Q: The target is an AraC-family transcriptional regulator from Sphingobium, possibly just one domain of it: MLHLFRRIERQGNNDAPAGLDHQTMLRITEHIEANLGEAIHFDELALDAEMSRCRFFSAFRQSMGVTPHRYVTQRRVQLAACLIRSTDQELSQIALESGFSSQSHLTSTFRRMLGMTPYQYRMRRH

The starting binder is a nanobody, numbered sequentially along its chain: QVKLEESGGGLVQAGGSLRLSCAASGSIFNIIEIGWFRQAPGKEREFVADIFTVRGATYYADSVKGRFTIYRDNYKNTVYLQMNSLKPEDTAVYYCNALGFFRMKDYWGQGTQVTVSS

The predicted pose of the binder on its target:
Amino acid sequence: MLHLFRRIERQGNNDAPAGLDHQTMLRITEHIEANLGEAIHFDELALDAEMSRCRFFSAFRQSMGVTPHRYVTQRRVQLAACLIRSTDQELSQIALESGFSSQSHLTSTFRRMLGMTPYQYRMRRH
Amino acid sequence: QVKLEESGGGLVQAGGSLRLSCAASGSIFNIIEIGWFRQAPGKEREFVADIFTVRGATYYADSVKGRFTIYRDNYKNTVYLQMNSLKPEDTAVYYCNALGFFRMKDYWGQGTQVTVSS
């Protein structure tokens, strides 16, 4: 973060959409993934990237192919999948630790994205 | 959209070590788990180890715990299986497997042969 920054290689200028440089992308995504269970404040991430909110959302979408909100949701589902397989925790606790508002919220999102419920996923292996 | 390429198999004497590599290309962001299965002649394919792409939690079959270590390179789309204290019973074709995020699609590599001689 404080040691080295590098823009993601793109053709463009200050007025054209540009992606996040590689080091900024790693720092932002590592921050998001380390804090999935808590609120993610995109304005703070934009400030850390030295961008306006608008430029940050555009740069993020260019680099990641999805909006910041969509990225966070996908990673929260992936974290839930990890916790389901690696622990014996109740699904209600996993929902909260993965940043979902409730077990119902986790279940609907998980099923929409993975095509099966968290319970079905837990039973899939082993 | 995901391709897996294994390498690192070969012939080794019992007690020896090998490291398998699985290079993934394509949309690694969309992979939930990546790991290894193996199939000995005349047997069903069996789970060996996997690693989650978020938080990096690992899971091992009982038969390999303490001998095998799965890990990945944060800067490469590559997962490794370090296999130590190899036994003749570990002889199999080892397959890399990735579980895709959307619709839980499995991706399989071509397999790499591991042969452990006594």

A: All the structures and binding changes discussed here are computed predictions, with nothing measured.

Q: In the binder's CDR2, V54 rests against target Q78 and L79. Tell me if V54->S compromises predicted binding.

A: Yes, predicted binding is compromised, and the model can no longer place the binder reliably. Serine is smaller and more polar than valine, so it probably gives up nonpolar contact with target L79. The starting design remains the baseline.

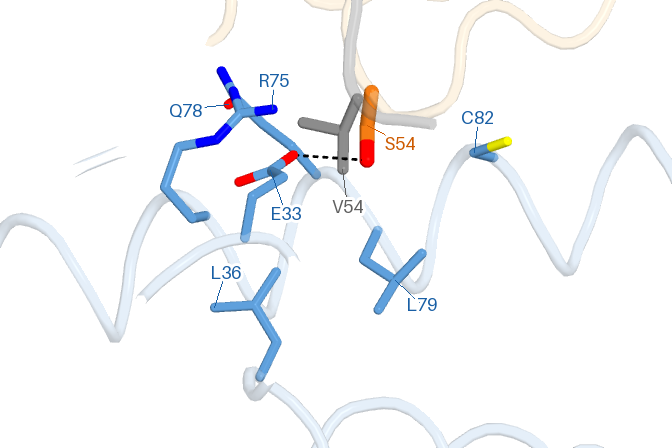
V54->S near target R75, Q78 and L79, with the old side chain in gray, the new one in orange and target residues in blue. Only one of the repeated predictions is pictured each time, with dashes for its possible hydrogen bonds; some don't hold up in repeat predictions, and the text doesn't count them.

Q: K105, in the binder's CDR3, has no stable contact with the target. Does K105->G leave predicted affinity intact?

A: No, predicted affinity drops. Glycine makes no lasting contact either, but binder F29, over in CDR1, loses its packing against target Q74 and its backbone hydrogen bonds to Q74 and R75. Glycine allows a backbone more freedom, so a looser CDR3 may be unsettling the neighboring loop.

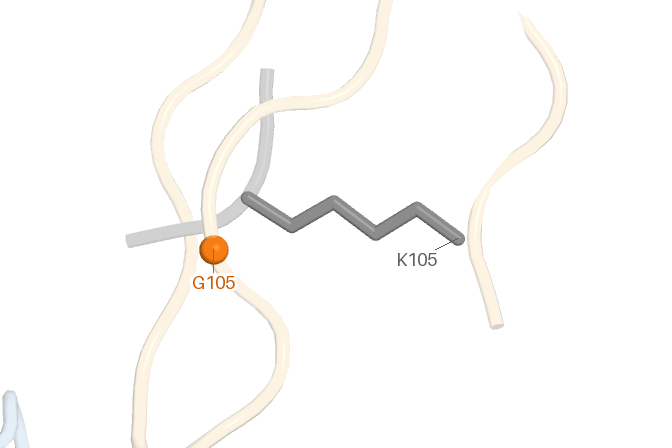
K105->G, with no target residue near enough to show.

Q: Binder F102, also in CDR3, only grazes target Q74 and M113. Say whether F102->Y raises predicted binding.

A: It doesn't; predicted binding is about flat, so the baseline stays. Tyrosine brushes the same residues plus target R70, while binder F29 loses its backbone hydrogen bond to Q74. This position seems to lie at the rim, where an added hydroxyl has little to offer.

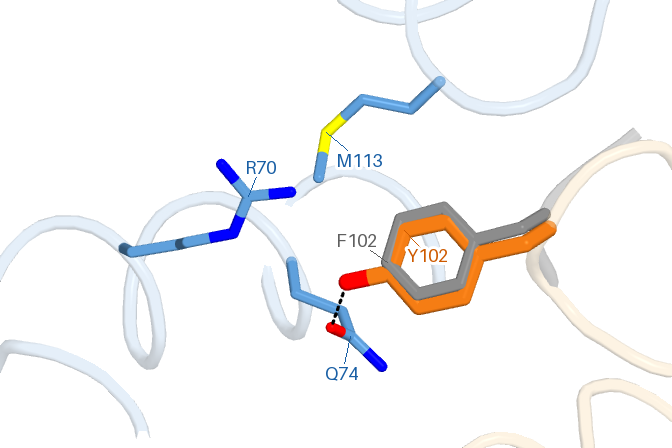
F102->Y beside target R70, Q74 and M113.

Q: Binder I28, in CDR1, makes no consistent contact with the target. Could you tell me whether I28->T improves predicted affinity?

A: No, predicted affinity is essentially steady, and the edit is not kept. Threonine doesn't engage the target either, which likely explains why a more polar side chain matters so little here.

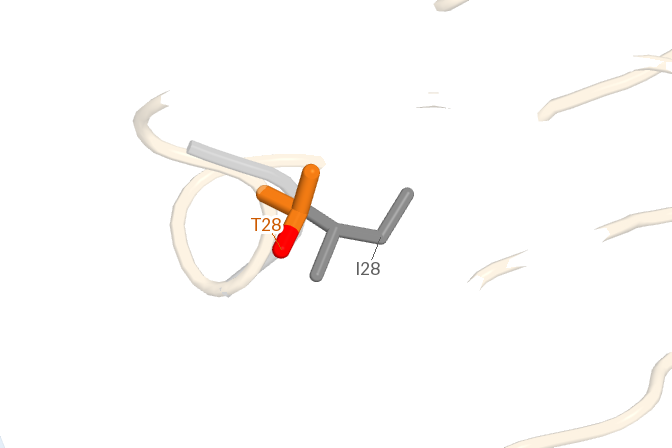
I28->T, with no target residue within drawing range.

Q: Back to binder V54, which lies against target Q78 and L79. Tell me if V54->T compromises predicted binding.

A: Yes, the model expects weaker binding and gives no dependable bound arrangement. Threonine has nearly valine's shape, with a hydroxyl replacing one methyl. Taken with serine, this suggests that the site needs nonpolar character as well as bulk.

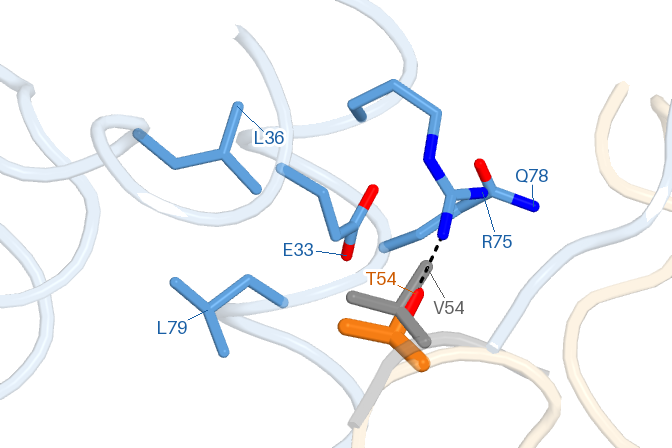
V54->T near target R75, Q78 and L79.

Q: In the binder's CDR3, F101 nestles among target Q74, V77, Q78, M113 and L114. Does F101->W leave predicted affinity intact?

A: No, predicted affinity drops sharply, and the binder's placement becomes uncertain. Phenylalanine is already closely surrounded in a largely nonpolar pocket, and tryptophan's double ring is probably too large for it.

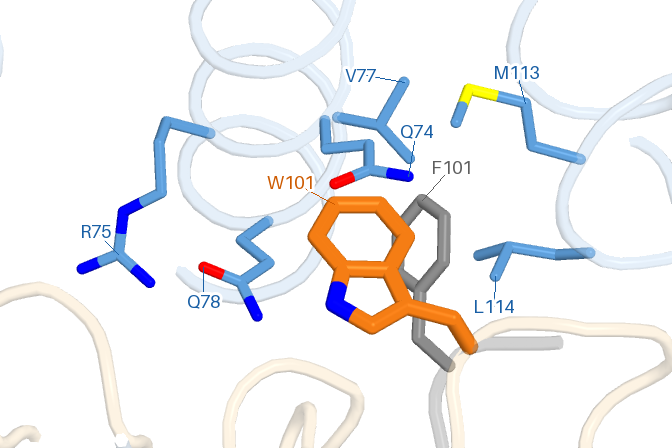
F101->W among target Q74, V77, Q78, M113 and L114.

Q: Take binder F102 again, with its light touch on target Q74 and M113. Say whether F102->I raises predicted binding.

A: It doesn't; it lowers it in the model. Isoleucine has no steady hold on the target, and binder M104 loses contact with target R124. Since tyrosine is tolerated, a flat aromatic ring may help to reach the target or support the loop in a way that a branched chain cannot.

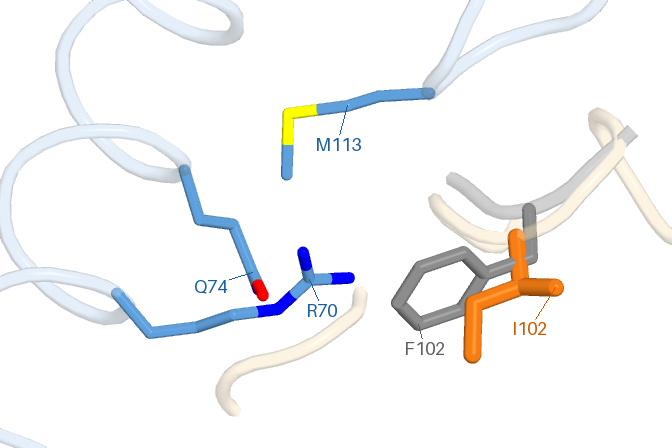
F102->I near target R70, Q74 and M113.

Q: In the binder's CDR1, E33 forms a salt bridge with target R85 and a hydrogen bond with target Y121. Could you tell me whether E33->D improves predicted affinity?

A: Yes, predicted affinity improves greatly, and this variant becomes the baseline. Aspartate gives up both contacts and forms a salt bridge with target R125. Binder V54 adds contact with target R75, while binder F47 and M104 lose contact with target H126 and R124, respectively.

The charge is the same, but the side chain is one carbon shorter. It may suit the spacing of these arginines better and let the binder settle differently, though the contacts alone don't account for so large a gain.

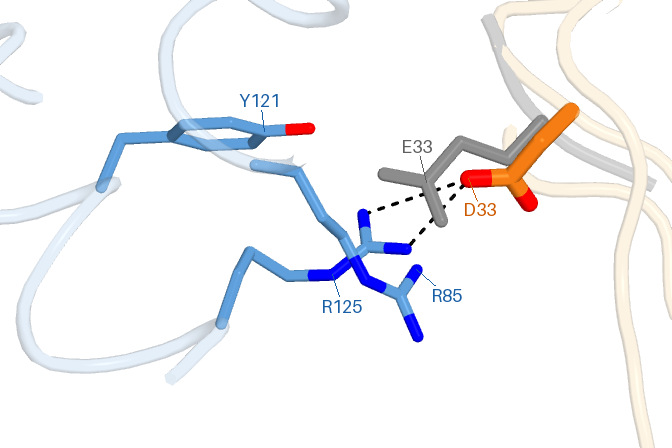
E33->D with target R85, Y121 and R125.

Q: On this baseline, binder R103 in CDR3 just skims target M113 and L114. Tell me if R103->D compromises predicted binding.

A: Yes, predicted binding suffers. Aspartate keeps no regular contact with the target, and a new backbone hydrogen bond from binder F29 to target Q78 doesn't compensate. Arginine's long chain may lie along that nonpolar surface more comfortably than a short acid can.

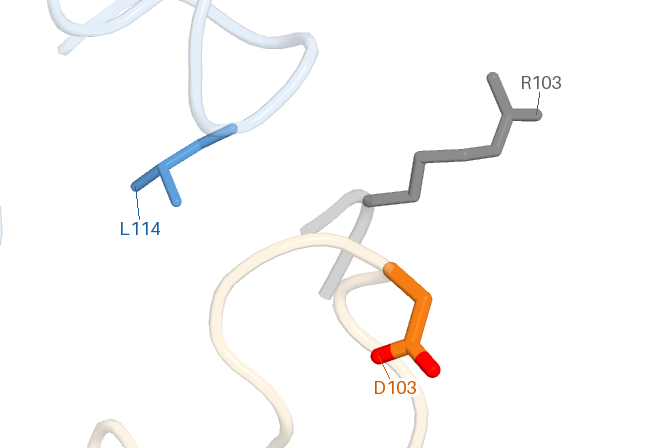
R103->D near target L114.

Q: With D33 in the binder, its V54 now touches target R75 as well as Q78 and L79. Does V54->S leave predicted affinity intact here?

A: No, predicted affinity falls steeply, again with no trustworthy placement. Valine has an extra neighbor on this baseline, so a small polar replacement may forfeit more than before.

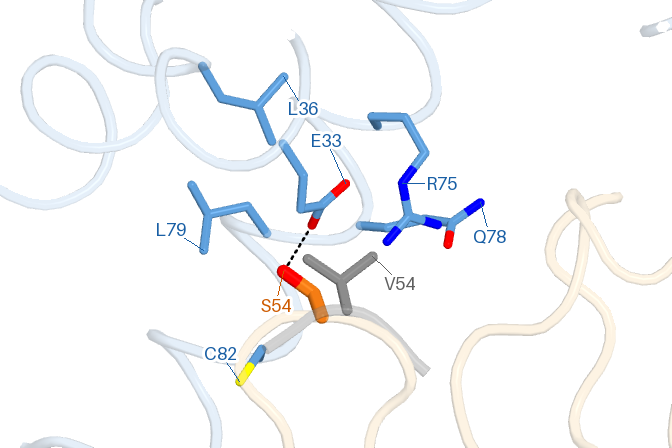
V54->S near target R75, Q78, L79 and C82.

Q: Binder K105 still has no lasting contact with the target. Say whether K105->G raises predicted binding on this baseline.

A: It doesn't; predicted binding is far lower, and the model cannot settle on how the binder sits. Direct contacts don't explain this. Both results would fit an indirect role, with glycine making CDR3 too flexible.

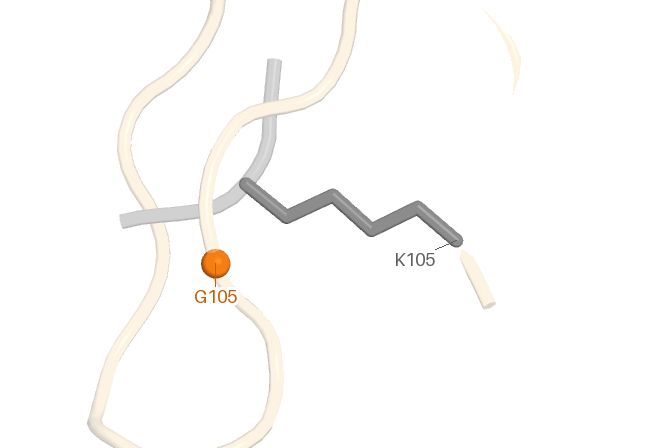
K105->G, with no target residue close enough to appear.

Q: Binder Y59, in CDR2, leans on target R85. Could you tell me whether Y59->N improves predicted affinity?

A: Yes, predicted affinity improves, and the baseline now carries E33->D/Y59->N. Asparagine keeps the contact with R85 and adds a hydrogen bond to target S86. A compact amide seems well sized to pair with that serine without crowding the arginine.

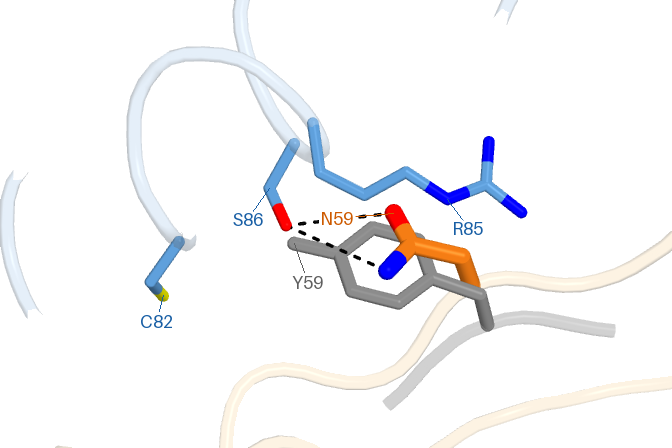
Y59->N beside target C82, R85 and S86.

Q: So binder N59 touches target R85 and hydrogen-bonds to target S86. Tell me if N59->W compromises predicted binding.

A: Yes, predicted binding is badly compromised. Tryptophan presses against both residues, but the hydrogen bond is gone. Binder D33 gains a salt bridge to target R85, while binder F29 loses its backbone hydrogen bond to target R75. Both large aromatics trail asparagine, which suggests that a polar fit counts for more here than covering surface.

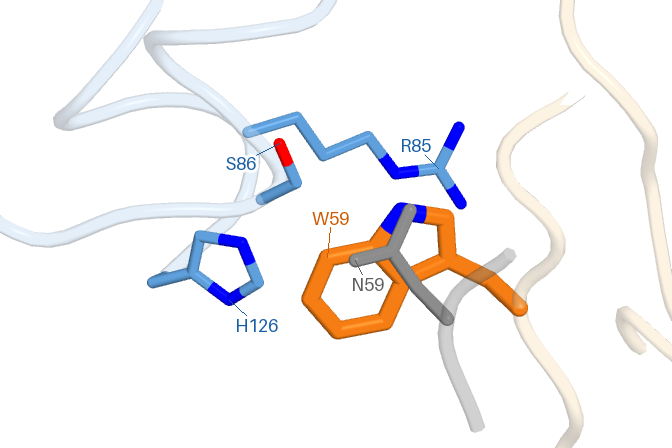
N59->W near target R85, S86 and H126.

Q: Binder R55, in CDR2, lies along target L79. Does R55->I leave predicted affinity intact?

A: No, predicted affinity drops a long way, even though isoleucine touches both L79 and target C82. Binder D33 and D50 lose their salt bridges to target R125, and D33 pairs with target R85 instead. The branched side chain may shift CDR2 enough to disturb that charged network, outweighing the local contact it adds.

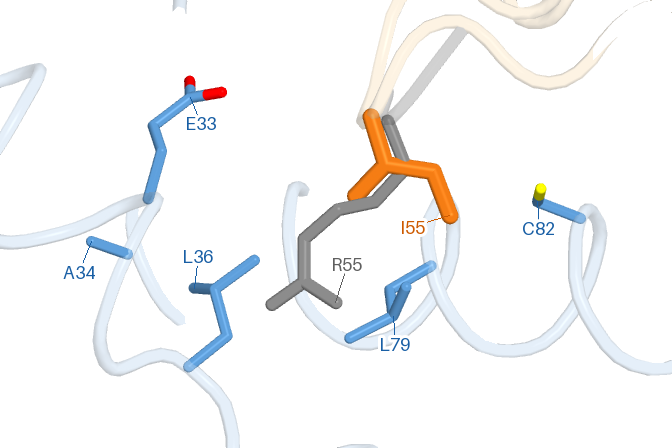
R55->I near target E33, L36, L79 and C82.

Q: Return to binder R103, which lightly brushes target M113 and L114. Say whether R103->G raises predicted binding.

A: It doesn't; it lowers it greatly in the model. Glycine has no stable contact, and binder F29 loses its packing against target R75. Once more, binder D33 and D50 let go of target R125, and D33 turns to R85. Both replacements remove arginine's length and positive charge, and glycine may also loosen the loop.

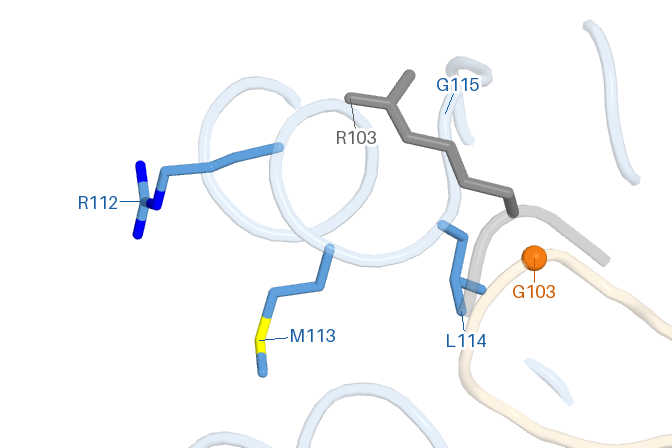
R103->G near target R112, M113, L114 and G115.

Q: Which design comes out best overall?

A: The one carrying E33->D/Y59->N. It is predicted to bind far better than the starting design, and its modelled interface is confident. Its sequence is: QVKLEESGGGLVQAGGSLRLSCAASGSIFNIIDIGWFRQAPGKEREFVADIFTVRGATNYADSVKGRFTIYRDNYKNTVYLQMNSLKPEDTAVYYCNALGFFRMKDYWGQGTQVTVSS

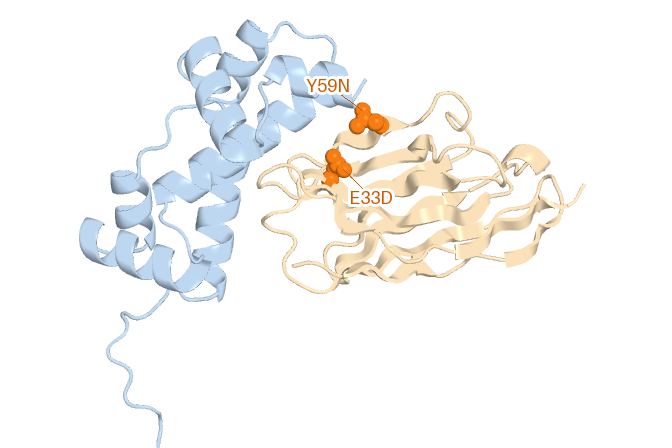
The final complex, with the target in pale blue, the binder in pale orange and the changed side chains, D33 and N59, as orange spheres.

Q: What does this target want from a binder?

A: The predictions favor closely fitted nonpolar side chains on its helical face. Binder F101 fills the pocket around target V77, M113 and L114, and V54 sits against target R75, Q78 and L79. Binder F29, I32, F52 and M104 add packing, and CDR1 hydrogen-bonds to target Q74, R75 and Q78, although those contacts are not tested by direct edits.

Next to this surface, the predictions favor short polar side chains. Binder D33 pairs with target R125, D50 with both R85 and R125, and N59 hydrogen-bonds to target S86. They also favor keeping an aromatic ring at binder position 102, along with R55, R103 and K105, which seem to matter more than their sparse contacts suggest. Binder position 28 accepts threonine with little effect.

The predictions argue against polar replacements for binder V54, tryptophan at 59 or 101, isoleucine at 55 or 102, aspartate at 103, and glycine at 103 or 105.